The target was a 3D domain-containing protein from Chloroflexota.

Target sequence: MQDPVNEVLSYGTRLVYRTVDTPDGPREYWRKLRMYATSYHPAALGGDDVTATGARLTKGIVAINPRIVPYGTVLYVEGYGEGLAADTGGPRSTPYWIDLGYDDDNYRRWSRYVDVYLLAPPPENIPLLLP

Starting nanobody, numbered sequentially rather than by an antibody scheme: QVQLVESGGGLVQAGGSLRLSCAASGFTLGNYDVRWYRQAPGKEREWVAAIIHGVGSTYYADSVKGRFTISRDNAKNTVYLQMNSLKPEDTAVYYCNVVEYLSYGRRYNYWGQGTQVTVSA

The predicted pose of the binder on its target:
Amino acid sequence: MQDPVNEVLSYGTRLVYRTVDTPDGPREYWRKLRMYATSYHPAALGGDDVTATGARLTKGIVAINPRIVPYGTVLYVEGYGEGLAADTGGPRSTPYWIDLGYDDDNYRRWSRYVDVYLLAPPPENIPLLLP
Amino acid sequence: QVQLVESGGGLVQAGGSLRLSCAASGFTLGNYDVRWYRQAPGKEREWVAAIIHGVGSTYYADSVKGRFTISRDNAKNTVYLQMNSLKPEDTAVYYCNVVEYLSYGRRYNYWGQGTQVTVSA
Repeated sequence: MQDPVNEVLSYGTRLVYRTVDTPDGPREYWRKLRMYATSYHPAALGGDDVTATGARLTKGIVAINPRIVPYGTVLYVEGYGEGLAADTGGPRSTPYWIDLGYDDDNYRRWSRYVDVYLLAPPPENIPLLLP
Repeated sequence: QVQLVESGGGLVQAGGSLRLSCAASGFTLGNYDVRWYRQAPGKEREWVAAIIHGVGSTYYADSVKGRFTISRDNAKNTVYLQMNSLKPEDTAVYYCNVVEYLSYGRRYNYWGQGTQVTVSA
């Protein structure tokens, strides 16, 4: 499966948006990725709930590999909902990983591949993505 | 060992400026996310600003945006917090924090001892 050309990254070419149906209605996305999903919450981090970008870790915050998914990206994962890429973590066995954030009282375990839809608009000041 | 030492705190009138420093030994700060926190008496410690390793993207709490600037000098292995247009509500002990990201989603936080900032009306 192929994603459209990622035109946001430094060349001024046009993005091609597609739509995914969500419980809150259709949403446009500029990239779709297949990623290995896990999950986390503040108690598993010893109560540390401040993410890499300063957001508070709650349901709706996700950790990503910033070489693959830029900080500030709003994304959608079926069964999780909307997420904001605001955190990161140490290396995994694949660069295509996502860690789905939760509060301590609504934590759900994830351990499977999922489709991740990077919702429009793409974030400002996107770092250069490497293949 | 790993050590973080904050300096540059003091007493300043409202509207004034201070520059805080966080000097590190035992590791290279440019390889880590560095954060500033502050804690006023009787309040919880709150996040203030962050500078991300590598490219050095910066992020700020809403209460300080436009007034504070975090920066890094890799040659001196030091991170700064430039604080302008200071207000009495900025009065707090300011702490430097370094996050080390480890395999399997683990992380460690390193903290300095803090430096006092007092802003008089």

Every structure and binding effect described here was predicted by computation, not measured.

## Design 1: Y101L, S103N, R107Y

Three swaps in the nanobody's CDR3 loop, Y101L, S103N and R107Y, made binding far less likely, by the model. Originally, Tyr101 lay against target Thr88 and Gly89, and Ser103 grazed target Pro91. Binder Arg107 touched the target's Leu45, formed a salt bridge with its Asp87 and hydrogen-bonded to its Thr88 backbone. The variant could not be placed reliably, perhaps partly because tyrosine lacks arginine's charge. The starting nanobody remained the template, the best design so far and the basis for the next.

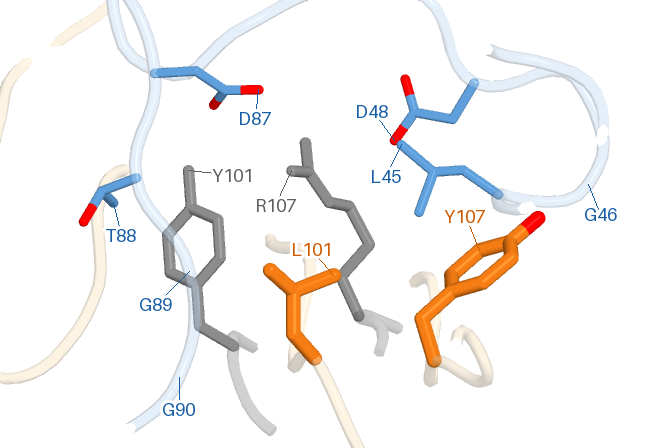
R107Y and Y101L laid onto the earlier pose near target Leu45, Asp87, Thr88 and Gly89, with old side chains gray, new ones orange and target residues blue. Only one of the repeated predictions is pictured each time, with dashes for its possible hydrogen bonds; the text follows the consensus of the predictions, so the two can differ.

## Design 2: G56D, S103E, G105S

With G56D in CDR2 and S103E and G105S in CDR3, predicted affinity rose, and this design became the template. Gly105 had only brushed target Leu45 and Arg92, whereas serine rested against target Tyr40 and hydrogen-bonded to target Asp99. Binder Tyr104 also settled against Arg92. Neither Asp56 nor Glu103 engaged the target steadily, so the new hydroxyl was a plausible, though unproven, source of the gain.

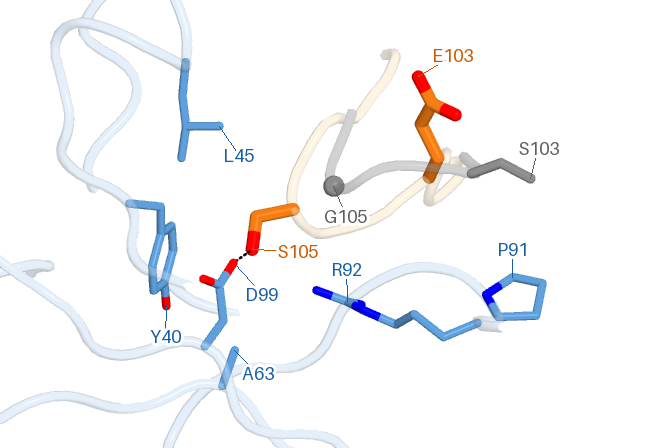
G105S and S103E near target Tyr40, Pro91, Arg92 and Asp99.

## Design 3: Y59N, Y104N, S105K

Combining Y59N in CDR2 with Y104N and S105K was expected to hurt severely. In the template, Tyr59 leaned on target Thr53, while Tyr104 made backbone hydrogen bonds to target Gly90 and Arg92. The swaps removed both aromatic rings and replaced the compact Ser105 with a long lysine. No dependable complex emerged to show which change mattered.

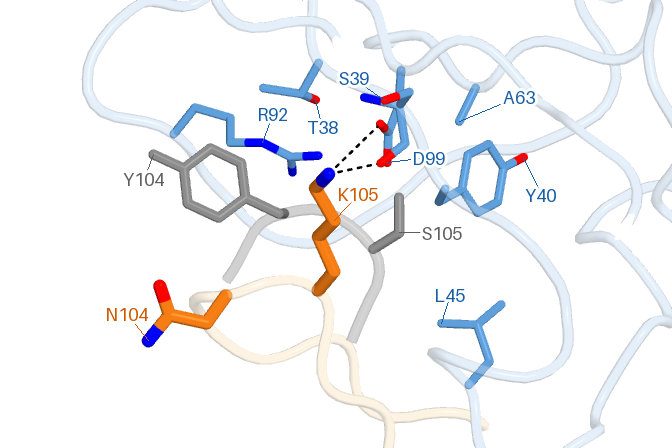
S105K and Y104N beside target Tyr40, Arg92 and Asp99.

## Design 4: V34T, Y104G, Y108R

V34T in CDR1, together with Y104G and Y108R in CDR3, was predicted to be advantageous, and all three were carried forward. Gly104 gave up the ring's packing against target Arg92, but kept the backbone hydrogen bonds to target Gly90 and Arg92 and added one to Pro91. Glycine's flexibility may have let the two backbones fit more closely. Binder positions 34 and 108 made no lasting contact before or after, although indirect contributions remained possible.

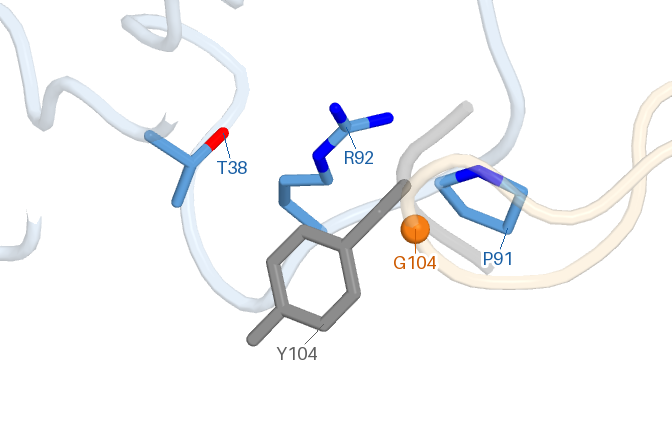
Y104G with target Thr38, Pro91 and Arg92.

## Design 5: R35Y, Y101R, R107L

After R35Y in CDR1 was combined with Y101R and R107L, predicted affinity fell steeply. Binder Arg35 had formed a salt bridge with target Asp48 and a hydrogen bond to the target's Val50 backbone. The design found no convincing placement, plausibly because it removed the positive partners of both Asp48 and Asp87, along with the ring covering target Thr88 and Gly89.

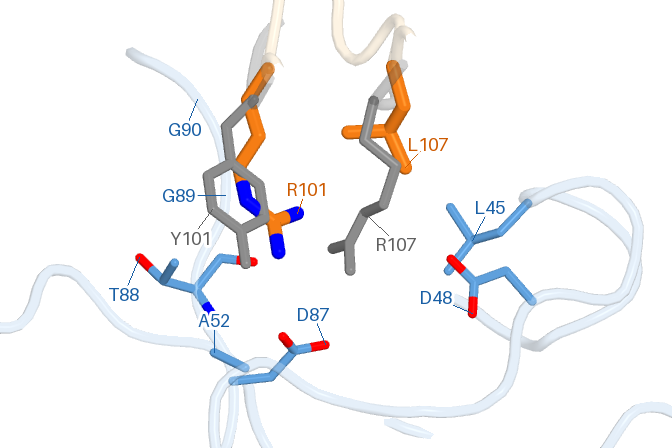
Y101R and R107L overlaid on the earlier pose, near target Leu45, Asp87, Thr88 and Gly89.

## Design 6: D33N, Y59L, G104M

The design carrying D33N, Y59L and G104M was far less likely to bind, by the model. Asp33 in CDR1 had merely skimmed target Ala52, while Tyr59 met target Thr53 and Gly104 bonded to the target loop from Gly90 to Arg92. Methionine may have disturbed that backbone fit, but the binding geometry was too uncertain to assign a cause.

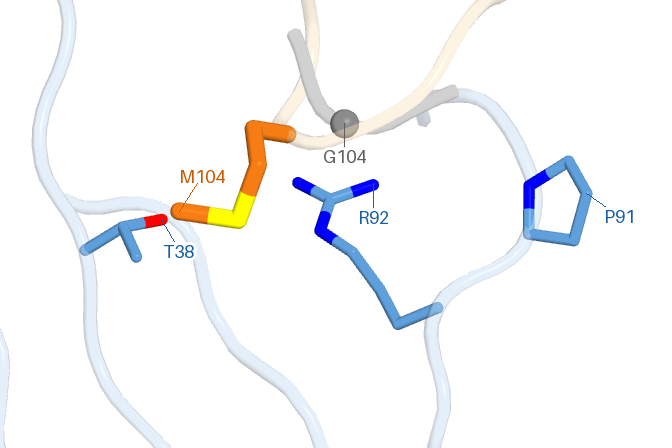
G104M beside target Thr38, Pro91 and Arg92.

## Design 7: Y59L, Y101Q, E103V

Y59L, Y101Q and E103V were together predicted to be highly damaging. Leu59 retained target Thr53 and reached Tyr71, and Val103 grazed target Pro91 as glutamate had. Gln101, however, kept target Gly89 but lost Thr88, and binder Gly104 lost its bond to Pro91. New packing by binder Ile52 on target Tyr71, and by binder Val55 on target Pro66 and Arg67, apparently could not compensate for a looser CDR3.

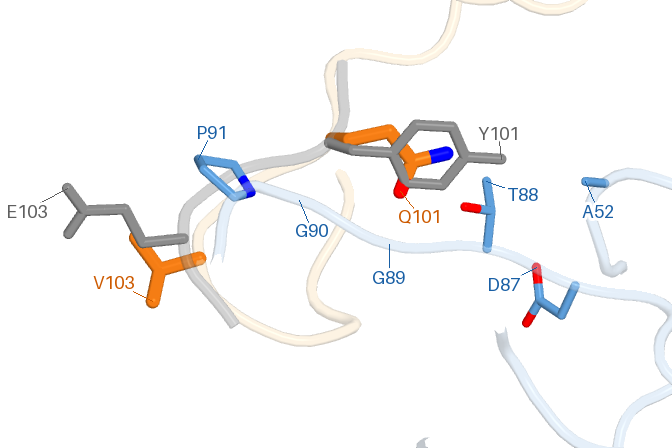
Y101Q and E103V near target Thr88, Gly89 and Pro91.

## Design 8: G104P

The single swap G104P lowered predicted affinity. Proline pressed against target Arg92, but glycine's backbone hydrogen bonds disappeared, as did those from binder Leu102 to target Gly90 and from binder Ser105 to target Asp99. Proline lacks an amide hydrogen and restricts the backbone, which probably made it a poor match for this target loop.

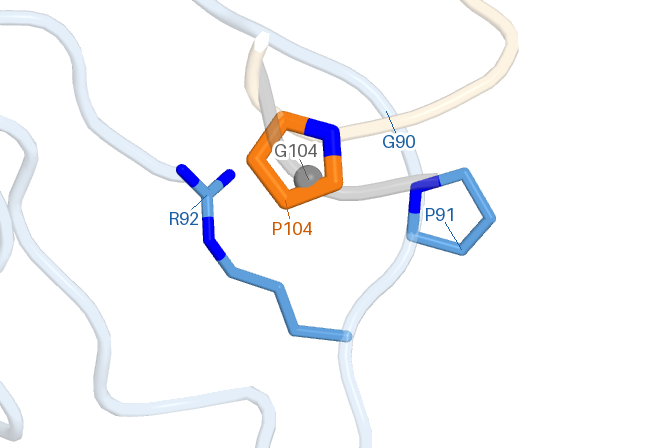
G104P alongside target Gly90, Pro91 and Arg92.

## Design 9: R35E

On its own, R35E was expected to hurt greatly. Arginine had engaged target Asp48 and the Val50 backbone, whereas the glutamate variant could not be positioned with confidence. The reversal presumably set like charges against each other while also removing a hydrogen-bond donor.

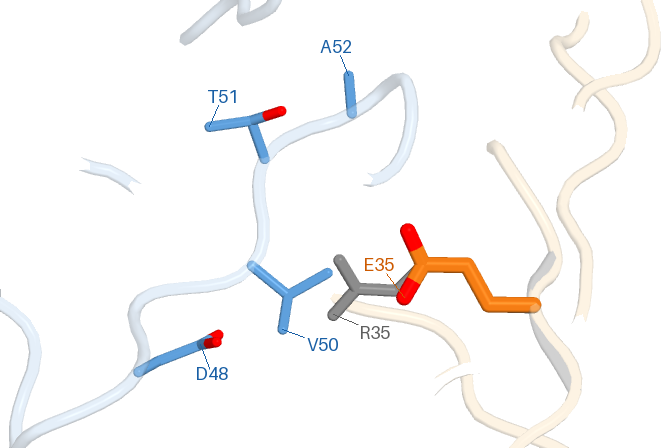
R35E superimposed on the earlier pose, with target Asp48, Val50, Thr51 and Ala52.

## Design 10: S105A

S105A left the nanobody less likely to bind, by the model. Alanine lost the hydrogen bond to target Asp99 and made only glancing contact with it and with target Leu45 and Arg92. The bond between binder Leu102 and target Gly90 also vanished. Since only a hydroxyl was removed, the result supported a role for hydrogen bonding at this position.

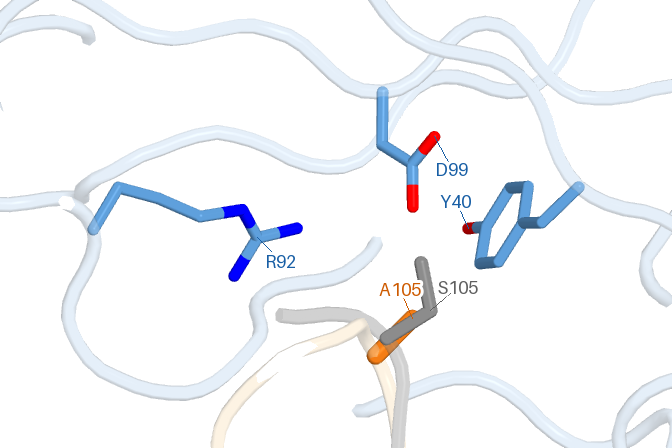
S105A near target Tyr40, Arg92 and Asp99.

## Design 11: I52P

I52P, in CDR2, was expected to help and entered the template. Isoleucine had rested on target Ala52, whereas proline lay against target Tyr71. Binder Val55 also gained contact with Tyr71, and binder Arg35 packed against target Val50. Proline often stacks well on aromatic rings, and its rigidity may have held CDR2 in a favorable shape.

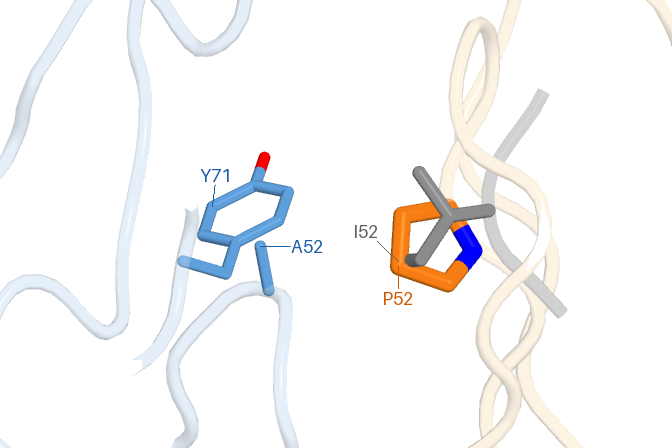
I52P with target Ala52 and Tyr71.

## Design 12: Y59N, E103D, S105P

With Y59N, E103D and S105P, predicted affinity fell sharply. Asn59 still met target Thr53 and Asp103 still skimmed target Pro91, but Pro105 lost the hydrogen bond to target Asp99. Binder Leu102 lost its bond to target Gly90, and binder Arg107 its packing against target Leu45. These losses suggested that proline distorted CDR3, although its effect was not isolated.

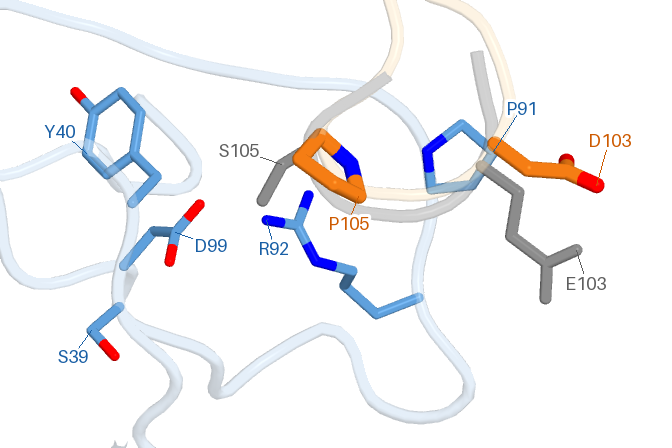
S105P and E103D beside target Tyr40, Pro91, Arg92 and Asp99.

## Design 13: A50G

The CDR2 swap A50G was predicted to be tolerated, without a clear gain, and the template was kept. Alanine's faint contact with target Ala52 disappeared, while binder Pro52 gained packing there. Binder Arg35 lost its salt bridge to target Asp48, suggesting either that the new packing compensated or that this bridge alone was not essential.

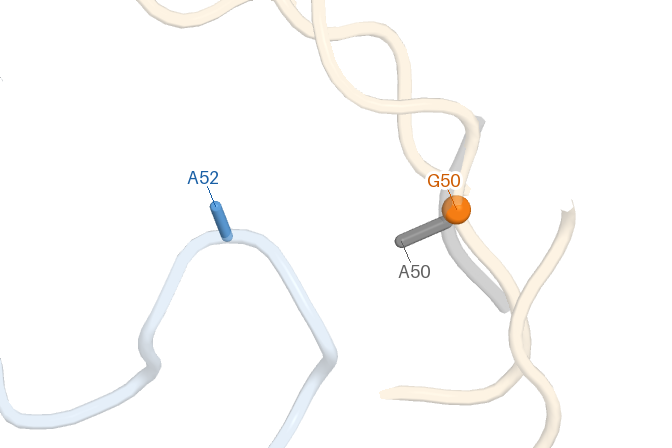
A50G next to target Ala52.

## Design 14: S105N

S105N left predicted affinity about the same and was not adopted. Asparagine preserved the hydrogen bond to target Asp99 and added one to target Arg92, perhaps offsetting the lost backbone bonds from binder Leu102 and Gly104 to target Gly90 and Pro91, respectively. Another small polar side chain thus seemed able to stand in for serine.

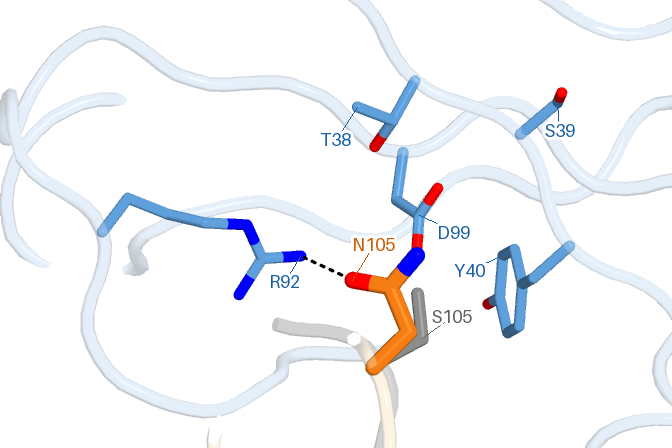
S105N near target Tyr40, Arg92 and Asp99.

## Design 15: R107V

R107V was predicted to be damaging. Short and uncharged, valine kept none of arginine's contacts with target Leu45, Asp87 and Thr88. Hydrogen bonds from binder Gly104, Ser105 and Asn109 to target Pro91, Asp99 and Asp48, respectively, were also lost, implying that arginine helped to seat the surrounding loop.

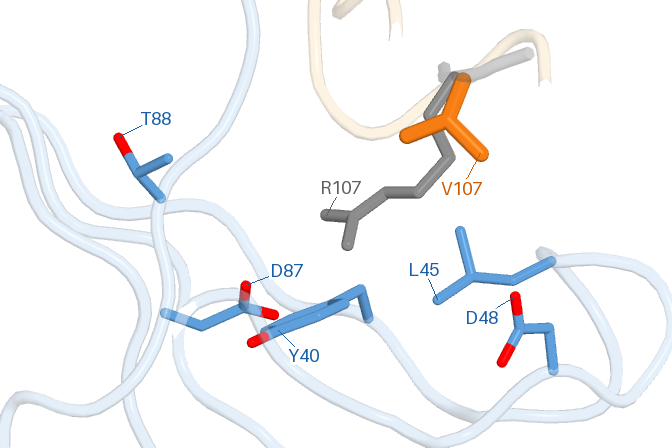
R107V with target Leu45, Asp48, Asp87 and Thr88.

## Design 16: R35S, P52Y, L102F

R35S, P52Y and L102F, one in each CDR, made binding much less likely, by the model. The replaced residues had engaged the target at Asp48 and Val50, at Tyr71, and at the Gly90 backbone, respectively. No reliable complex was obtained, as in the other designs lacking Arg35, but the accompanying swaps may have contributed.

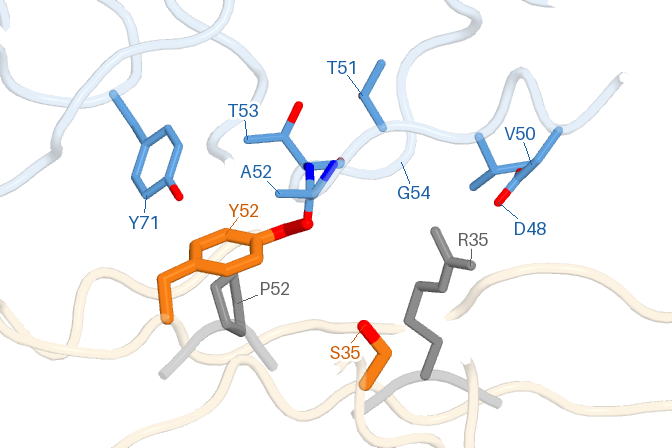
P52Y and R35S near target Asp48, Val50, Ala52 and Tyr71.

## The resulting design and the target's preferences

Design 11 was the best overall and, by the model, far more likely to bind than the starting nanobody. It carried V34T, I52P, G56D, S103E, Y104G, G105S and Y108R.

Final sequence: QVQLVESGGGLVQAGGSLRLSCAASGFTLGNYDTRWYRQAPGKEREWVAAIPHGVDSTYYADSVKGRFTISRDNAKNTVYLQMNSLKPEDTAVYYCNVVEYLEGSRRRNYWGQGTQVTVSA

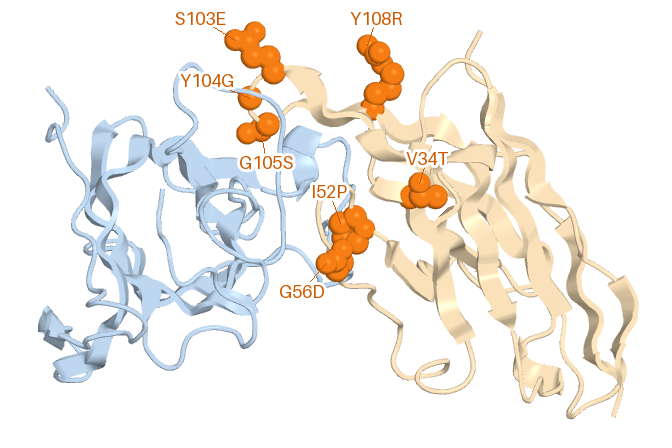
The whole final complex, with the target pale blue, the binder pale orange and side chains that differ from the start as orange spheres.

The predictions favored arginines at binder positions 35 and 107, facing target Asp48 and Asp87, and a small hydrogen-bonding residue, serine or asparagine, at 105, facing target Asp99. Along the target loop from Thr88 to Arg92, they favored packing by binder Tyr101 and backbone bonds from Leu102 and Gly104. The binder's Pro52 and Val55 supplied nonpolar contact with target Tyr71, while its Tyr59 and untested framework Trp47 covered the surface around target Thr53.

Single swaps argued against an acid at binder position 35, proline at 104, alanine at 105 and valine at 107. Replacing Tyr59 or Tyr101 always accompanied a large predicted loss, but only in combination with other swaps, so the case for keeping those rings was less direct.